The binder covered a surface made mostly of strands and loops, including a stretch near the end of the target chain, where exposed backbone and hydrophobic side chains lay among charged ones. The target was a PqqD family protein from Kitasatospora, possibly a single domain of it, and the binder was an 87-residue minibinder. All structures and effects here were computed, and none was measured in an experiment.

Target sequence: MLTDDSARPVRSLHVRVRVFGDVVLLGSASRQSFELSEPAALLWRMLDGRHSVHALCRDFGAEYGLTAQEVREDVLEVLASFVEAGLVDDAGPGTVARGHRTADTEQT

Starting binder: PSEEKLERLREELRELGEILDEGLEEHKGIKVYPFEFYPRGLGIPHNIDVIERPNGSYKIDVYYMEANEANDRMADEILERFLRVLQ

Structure prediction before any mutation:
Amino acid sequence: MLTDDSARPVRSLHVRVRVFGDVVLLGSASRQSFELSEPAALLWRMLDGRHSVHALCRDFGAEYGLTAQEVREDVLEVLASFVEAGLVDDAGPGTVARGHRTADTEQT
Amino acid sequence: PSEEKLERLREELRELGEILDEGLEEHKGIKVYPFEFYPRGLGIPHNIDVIERPNGSYKIDVYYMEANEANDRMADEILERFLRVLQ
């Protein structure tokens, strides 16, 4: 249950992420696609199975100059939507962190 | 990218392992060239998306199931090689 602060949400193994500029499309082997808002895409990128919900709220809030408490309800709501869509799992004992690296030819 | 650059990308990957699949997808004028790639000796695939924007710039994403030192290093190597080809 991702409402537990000690839970460690992780991107599902069967989901590939494609990012088009500031739009994130989350697909599966069935090619189902979703568009994420910029804040939801930021949260999605943090879901490596190594961040507790508590740490996610802290780090997500910091990106917007807000405390963990101020963003907690919004973070939980987004995580719940990810779970409902089958995009996120809770990282259990022995679950390994997923890997991701990225580069861009545009200057950032 | 041009067919010449695509072949150079394939050549870079073949030095590092085996390409199992590739393709082309298009969404809102953006082209995505996915590669299902198996680095030699690592035991898991690295899934690579080369995303071409309408202005000709690129974003490259590499996804893999297990983050560890060897797999992270391979992903960084793929990115370095791909950037050299695409710039």

Each variant was built on the reference, meaning the best design up to that point, and compared with it. Edits always refer to the binder.

Arg53→Trp + Lys59→Glu was predicted to impair binding, so the starting design stayed the reference. Arg53, on strand 4, had formed salt bridges with the target's Asp104 and Glu106, while Lys59, on strand 5, lay against the target's Val19. The variant could not be placed reliably, though removing two positive charges near an acidic stretch was a plausible cause.

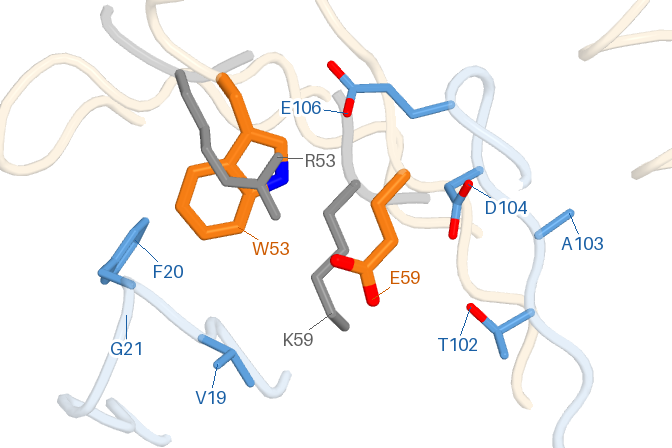
Arg53→Trp and Lys59→Glu near the target's Val19, Asp104 and Glu106, with old side chains gray, new ones orange and target residues blue. Only one of the repeated predictions is pictured each time, with dashes for its possible hydrogen bonds; some don't hold up in repeat predictions, and the text doesn't count them.

Val32→Asn + Asp61→Glu was predicted to strengthen binding and became the reference. On strand 3, Asn32 kept valine's contact with the target's Phe20 and added a hydrogen bond to the backbone of its Val19. On strand 5, the longer Glu61 gave up a hydrogen bond to the target's Thr102, kept one to His100, and reached Val19 and Arg45, the latter through a salt bridge. Either edit could have outweighed the loss of binder Asp49's salt bridge to the target's Arg18.

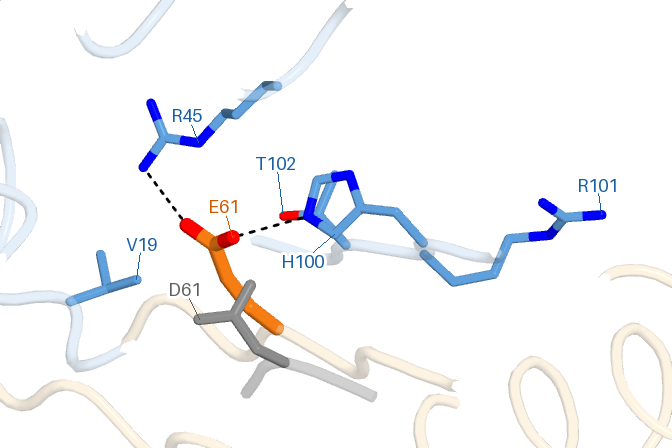
Asp61→Glu with the target's Val19, Arg45, His100 and Thr102.

Val62→Ala + Ala67→Tyr was predicted to be very harmful and was dropped. Val62, on strand 5, and Ala67, in the following loop, had paired backbone to backbone with the target's Arg101 and Ala97, respectively. No dependable complex emerged. Alanine may have supported the strand less well, or tyrosine may have crowded the loop.

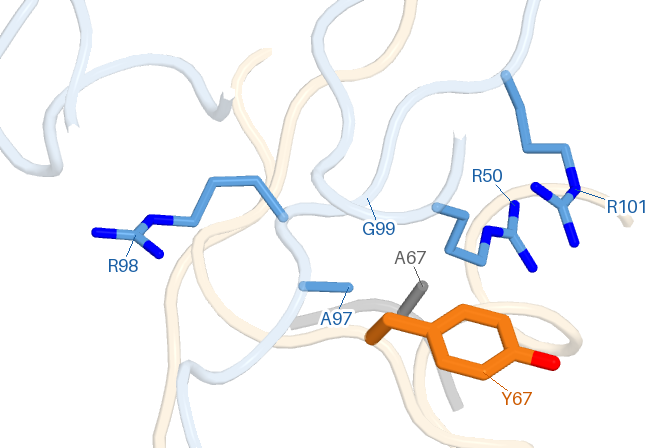
Ala67→Tyr beside the target's Ala97, Arg98 and Gly99.

With Asn32→Thr + Val62→Ile, predicted binding was essentially unchanged, as was the reference. Threonine, also small and polar, preserved the contacts with the target's Val19 backbone and Phe20. Isoleucine, β-branched like valine, maintained the backbone pairing with the target's Arg101.

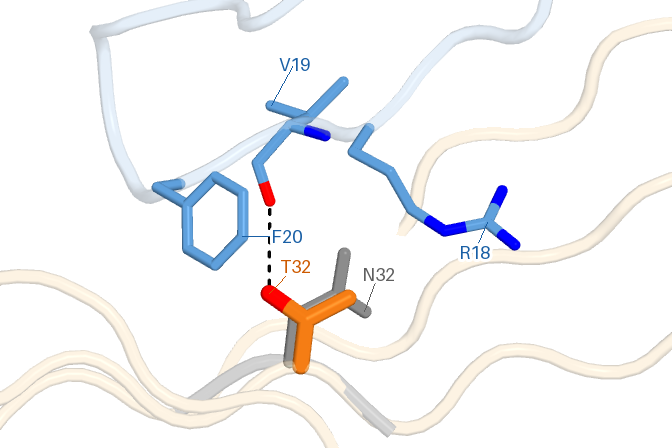
Asn32→Thr next to the target's Arg18, Val19 and Phe20.

Tyr58→Trp + Asp76→Glu was predicted to be harmless but brought no gain, and was not kept. Position 58, on strand 5, lost some packing against the target's Thr105 but retained its backbone hydrogen bonds there. On helix 2, Glu76 preserved the salt bridge to the target's Arg101 and added packing, suggesting that either acid would serve.

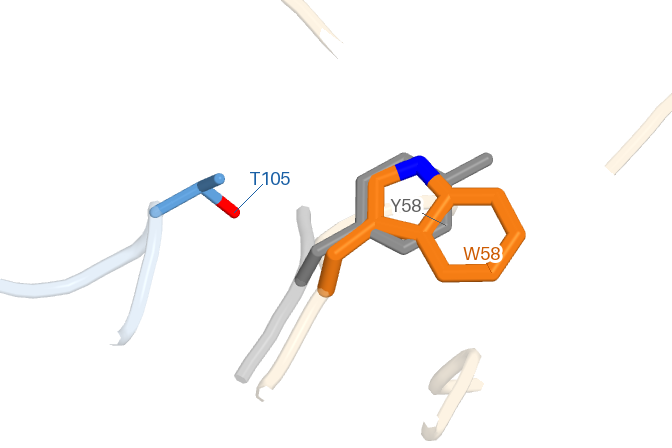
Tyr58→Trp beside the target's Thr105.

Asp49→Asn + Met65→Pro was predicted to improve binding, and both edits were carried forward. Asp49, on strand 4, had by then only grazed the target, whereas asparagine, whose amide can donate hydrogen bonds, engaged the backbone of the target's Val19. Pro65 surrendered most of methionine's contact with the target's Leu13, but may have stiffened its loop. Nearby, binder Lys59 and Glu61 settled against the target's Thr102, while binder Ile60 lost a hydrogen bond to it.

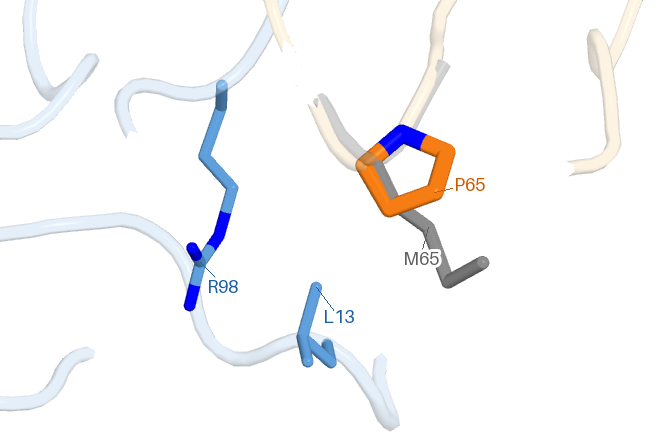
Met65→Pro near the target's Leu13 and Arg98.

Asn47→Asp, on its own, was predicted to be helpful and gave the next reference. This strand 4 position had made no lasting contact, but aspartate formed a salt bridge with the target's Arg18. Because the two side chains are almost the same size, the added charge was the likely explanation.

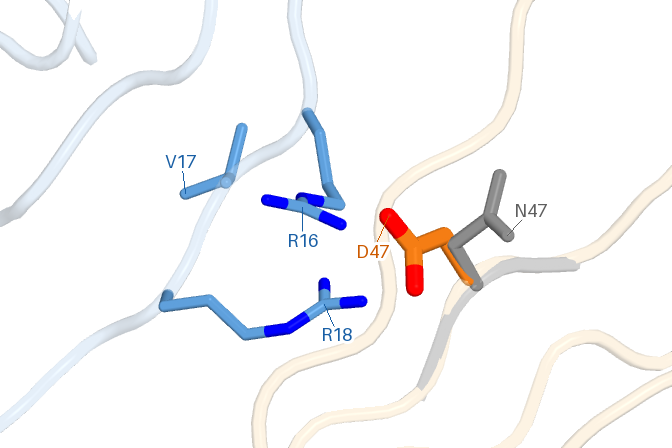
Asn47→Asp facing the target's Arg16, Val17 and Arg18.

Asn32→Asp + Ala67→Arg was predicted to weaken binding sharply and was discarded. Asp32 kept the earlier contacts and also touched the target's Arg18. Arg67 packed more widely than alanine but brought a positive charge close to the target's Arg101. Binder Asp47, Asn49 and Lys28 lost their polar links to the target's Arg18, Val19 and Glu35, respectively. Repulsion at 67, or a second acid crowding Asp47, could have been responsible.

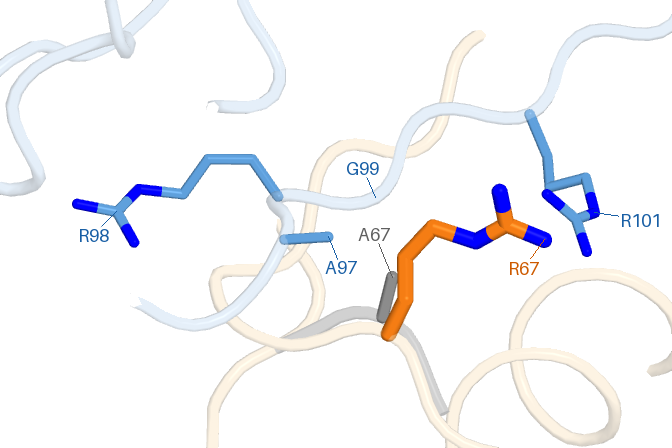
Ala67→Arg alongside the target's Ala97, Arg98, Gly99 and Arg101.

For Glu25→Leu + Glu61→Asp, the prediction was weaker binding, and the reference stood. On strand 2, leucine still lay against the target's Arg18 and Phe20 but could not replace glutamate's salt bridge to Arg18. The shorter Asp61 regained the hydrogen bond to the target's Thr102 and no longer reached Arg45. Two salt bridges thus went at once, leaving the share of each unclear.

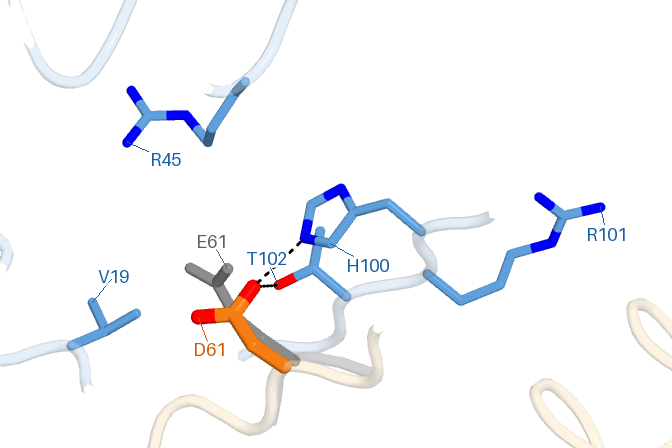
Glu61→Asp among the target's Val19, Arg45, His100 and Thr102.

His27→Tyr + Tyr58→His was predicted to strengthen binding and was adopted. On strand 2, His27 had touched only the target's Phe20. The larger tyrosine spread across its Phe20, Val23, Leu25 and Glu35, and hydrogen-bonded to Glu35. His58 kept the backbone bonds to the target's Thr105 with less packing, so Tyr27 seemed the likelier contributor, although it was not tested alone.

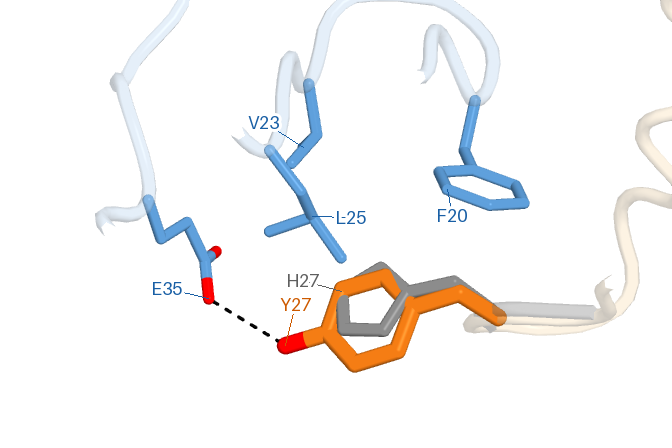
His27→Tyr against the target's Phe20, Val23, Leu25 and Glu35.

His46→Tyr + Asn55→Lys made no clear difference to predicted binding and was left behind. Position 46, on strand 4, had no stable contact with either side chain. Lys55 turned a hydrogen bond to the target's Glu106 into a salt bridge, which may have been worth little on a loop open to water.

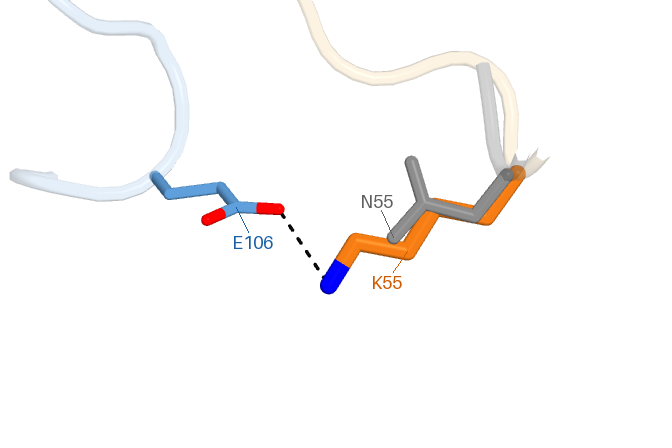
Asn55→Lys near the target's Glu106.

Glu25→Tyr + Glu26→Asp was predicted to impair binding severely and was rejected. Glu25 had been forming salt bridges with the target's Arg16 and Arg18. In a shifted pose, Tyr25 instead met the target's Glu38 and Arg45, and binder Tyr27 lost its hold on the target's Leu25 and Glu35. Its neighbor at 26 was peripheral before and after, which pointed tentatively to the lost charge and added bulk at 25.

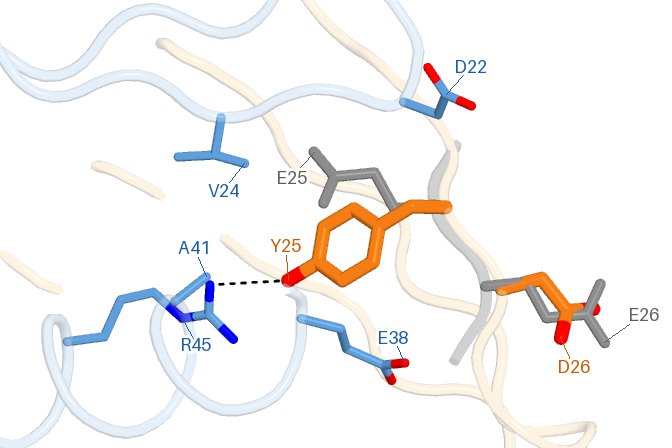
Glu25→Tyr and Glu26→Asp near the target's Glu38 and Arg45, with the old binder laid onto the new pose.

Glu25→Leu alone was predicted to be harmful, so glutamate stayed. Packing against the target's Arg18 and Phe20 survived, but the salt bridges to its Arg16 and Arg18 disappeared, as did binder Tyr63's hydrogen bond to the target's Arg45. The single edit suggested that hydrophobic contact could not substitute for charge here.

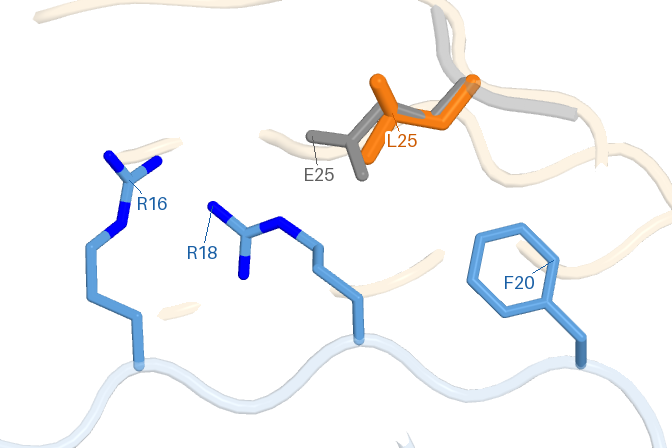
Glu25→Leu with the target's Arg16, Arg18 and Phe20.

Tyr38→Lys + His46→Tyr was predicted to leave binding about the same and was not retained. Neither position, on strands 3 and 4, contacted the target consistently before or after, and small gains and losses elsewhere apparently cancelled.

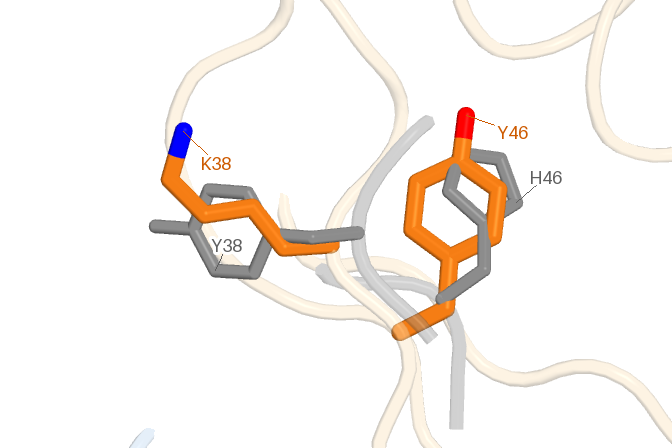
Tyr38→Lys and His46→Tyr, with no target residue close enough to be drawn.

Glu26→Tyr + Asp76→Tyr was predicted to weaken binding and did not replace the reference. Position 26 still only brushed the target's Phe20. Tyr76 exchanged the salt bridge with the target's Arg101 for a hydrogen bond and packing, and binder Asp72 stopped packing against that arginine. Since glutamate had been tolerated at 76, the missing charge was a reasonable suspect.

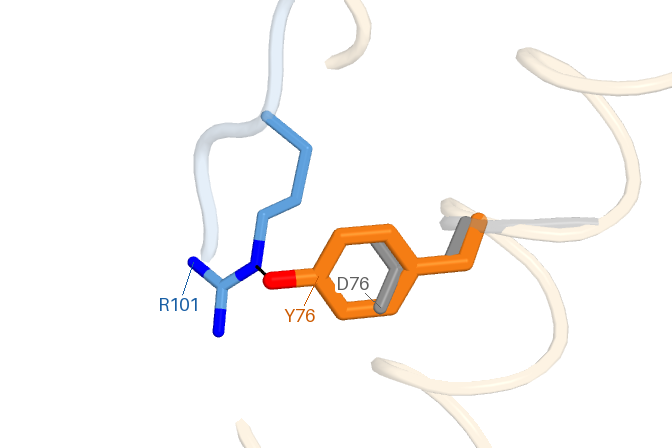
Asp76→Tyr beside the target's Arg101.

Pro1→Met + Leu20→Arg was predicted to improve binding and became the reference. Neither the binder's first residue nor position 20, on strand 1, held any lasting contact before or after. Elsewhere, binder Glu22 gained salt bridges to the target's Arg16 and Arg18, and binder Ile44 met the target's Leu13. The effect appeared indirect, and the contacts did not reveal how the edits caused it.

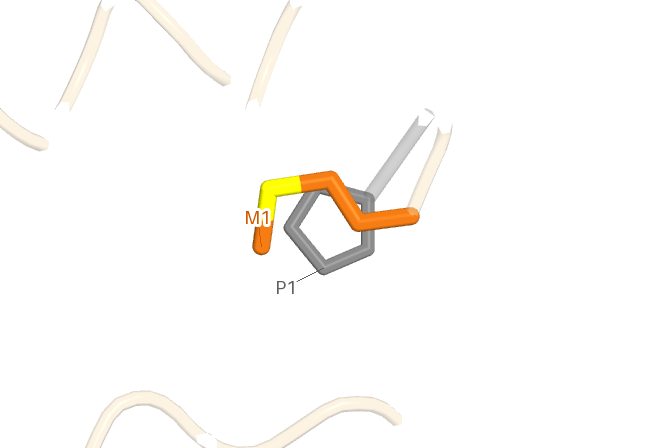
Pro1→Met, with no target residue near enough to be shown.

Glu25→Gln + Asn32→Val was predicted to impair binding and was not kept. Both positions still touched the target's Phe20, but neutral glutamine lost the salt bridge to its Arg18, and valine lost the hydrogen bond to its Val19 backbone. Binder Glu22 let go of the target's Arg16 and Arg18, and binder Asp47 moved from Arg18 to Arg16. Either edit could have unsettled this charged network.

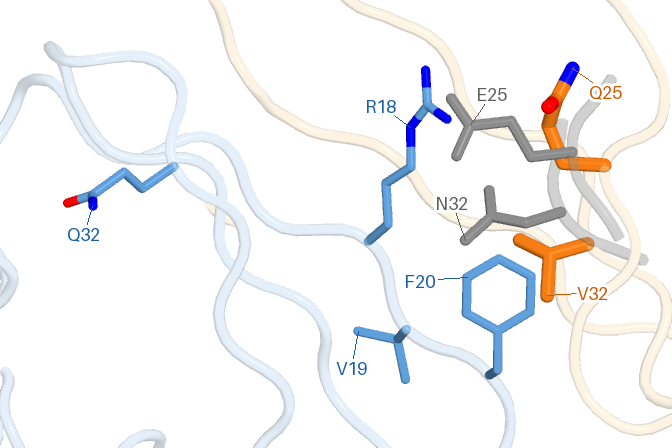
Glu25→Gln and Asn32→Val near the target's Arg18, Val19 and Phe20.

The best design overall therefore carried Pro1→Met + Leu20→Arg + His27→Tyr + Val32→Asn + Asn47→Asp + Asp49→Asn + Tyr58→His + Asp61→Glu + Met65→Pro. It was predicted to bind far better than the start, with a confidently modelled interface.

Final binder: MSEEKLERLREELRELGEIRDEGLEEYKGIKNYPFEFYPRGLGIPHDINVIERPNGSHKIEVYYPEANEANDRMADEILERFLRVLQ

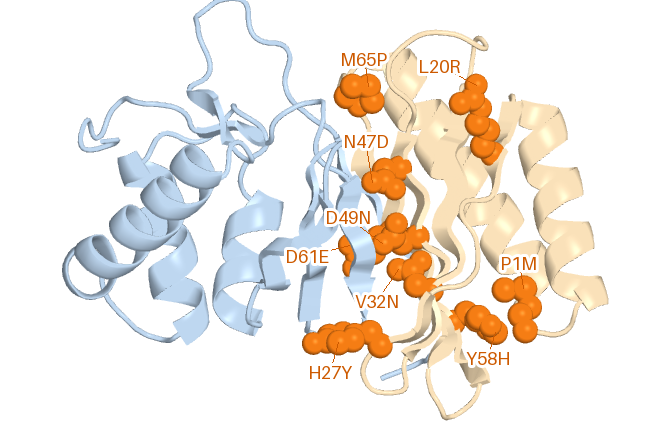
The whole final complex, with the target pale blue, the binder pale orange and side chains that differ from the start shown as orange spheres.

The predictions favored a binder that surrounded the target's Arg16 and Arg18 with acids. Single edits supported Glu25 and Asp47, and binder Glu22 and Glu36 completed the cluster. Evidence for the rest came from paired edits and modelled contacts: tyrosine at 27 over the target's Phe20, Val23, Leu25 and Glu35; small neutral hydrogen-bonding side chains at 32 and 49 for its Val19 backbone; glutamate at 61 to reach its Arg45; and acids at 72 and 76 for its Arg101. Binder residues 58, 60, 62, 64 and 67 paired with the target's backbone from Thr105 back to Ala97, with a β-branched residue at 62 and alanine at 67 preferred, while binder Arg53 met the target's Asp104 and Glu106. The changes to avoid, by these predictions, were removing the charge at 25 and, less certainly, putting bulky or positive residues at 67, an acid at 32 or an aromatic at 76, or stripping the positive charges from 53 and 59 together.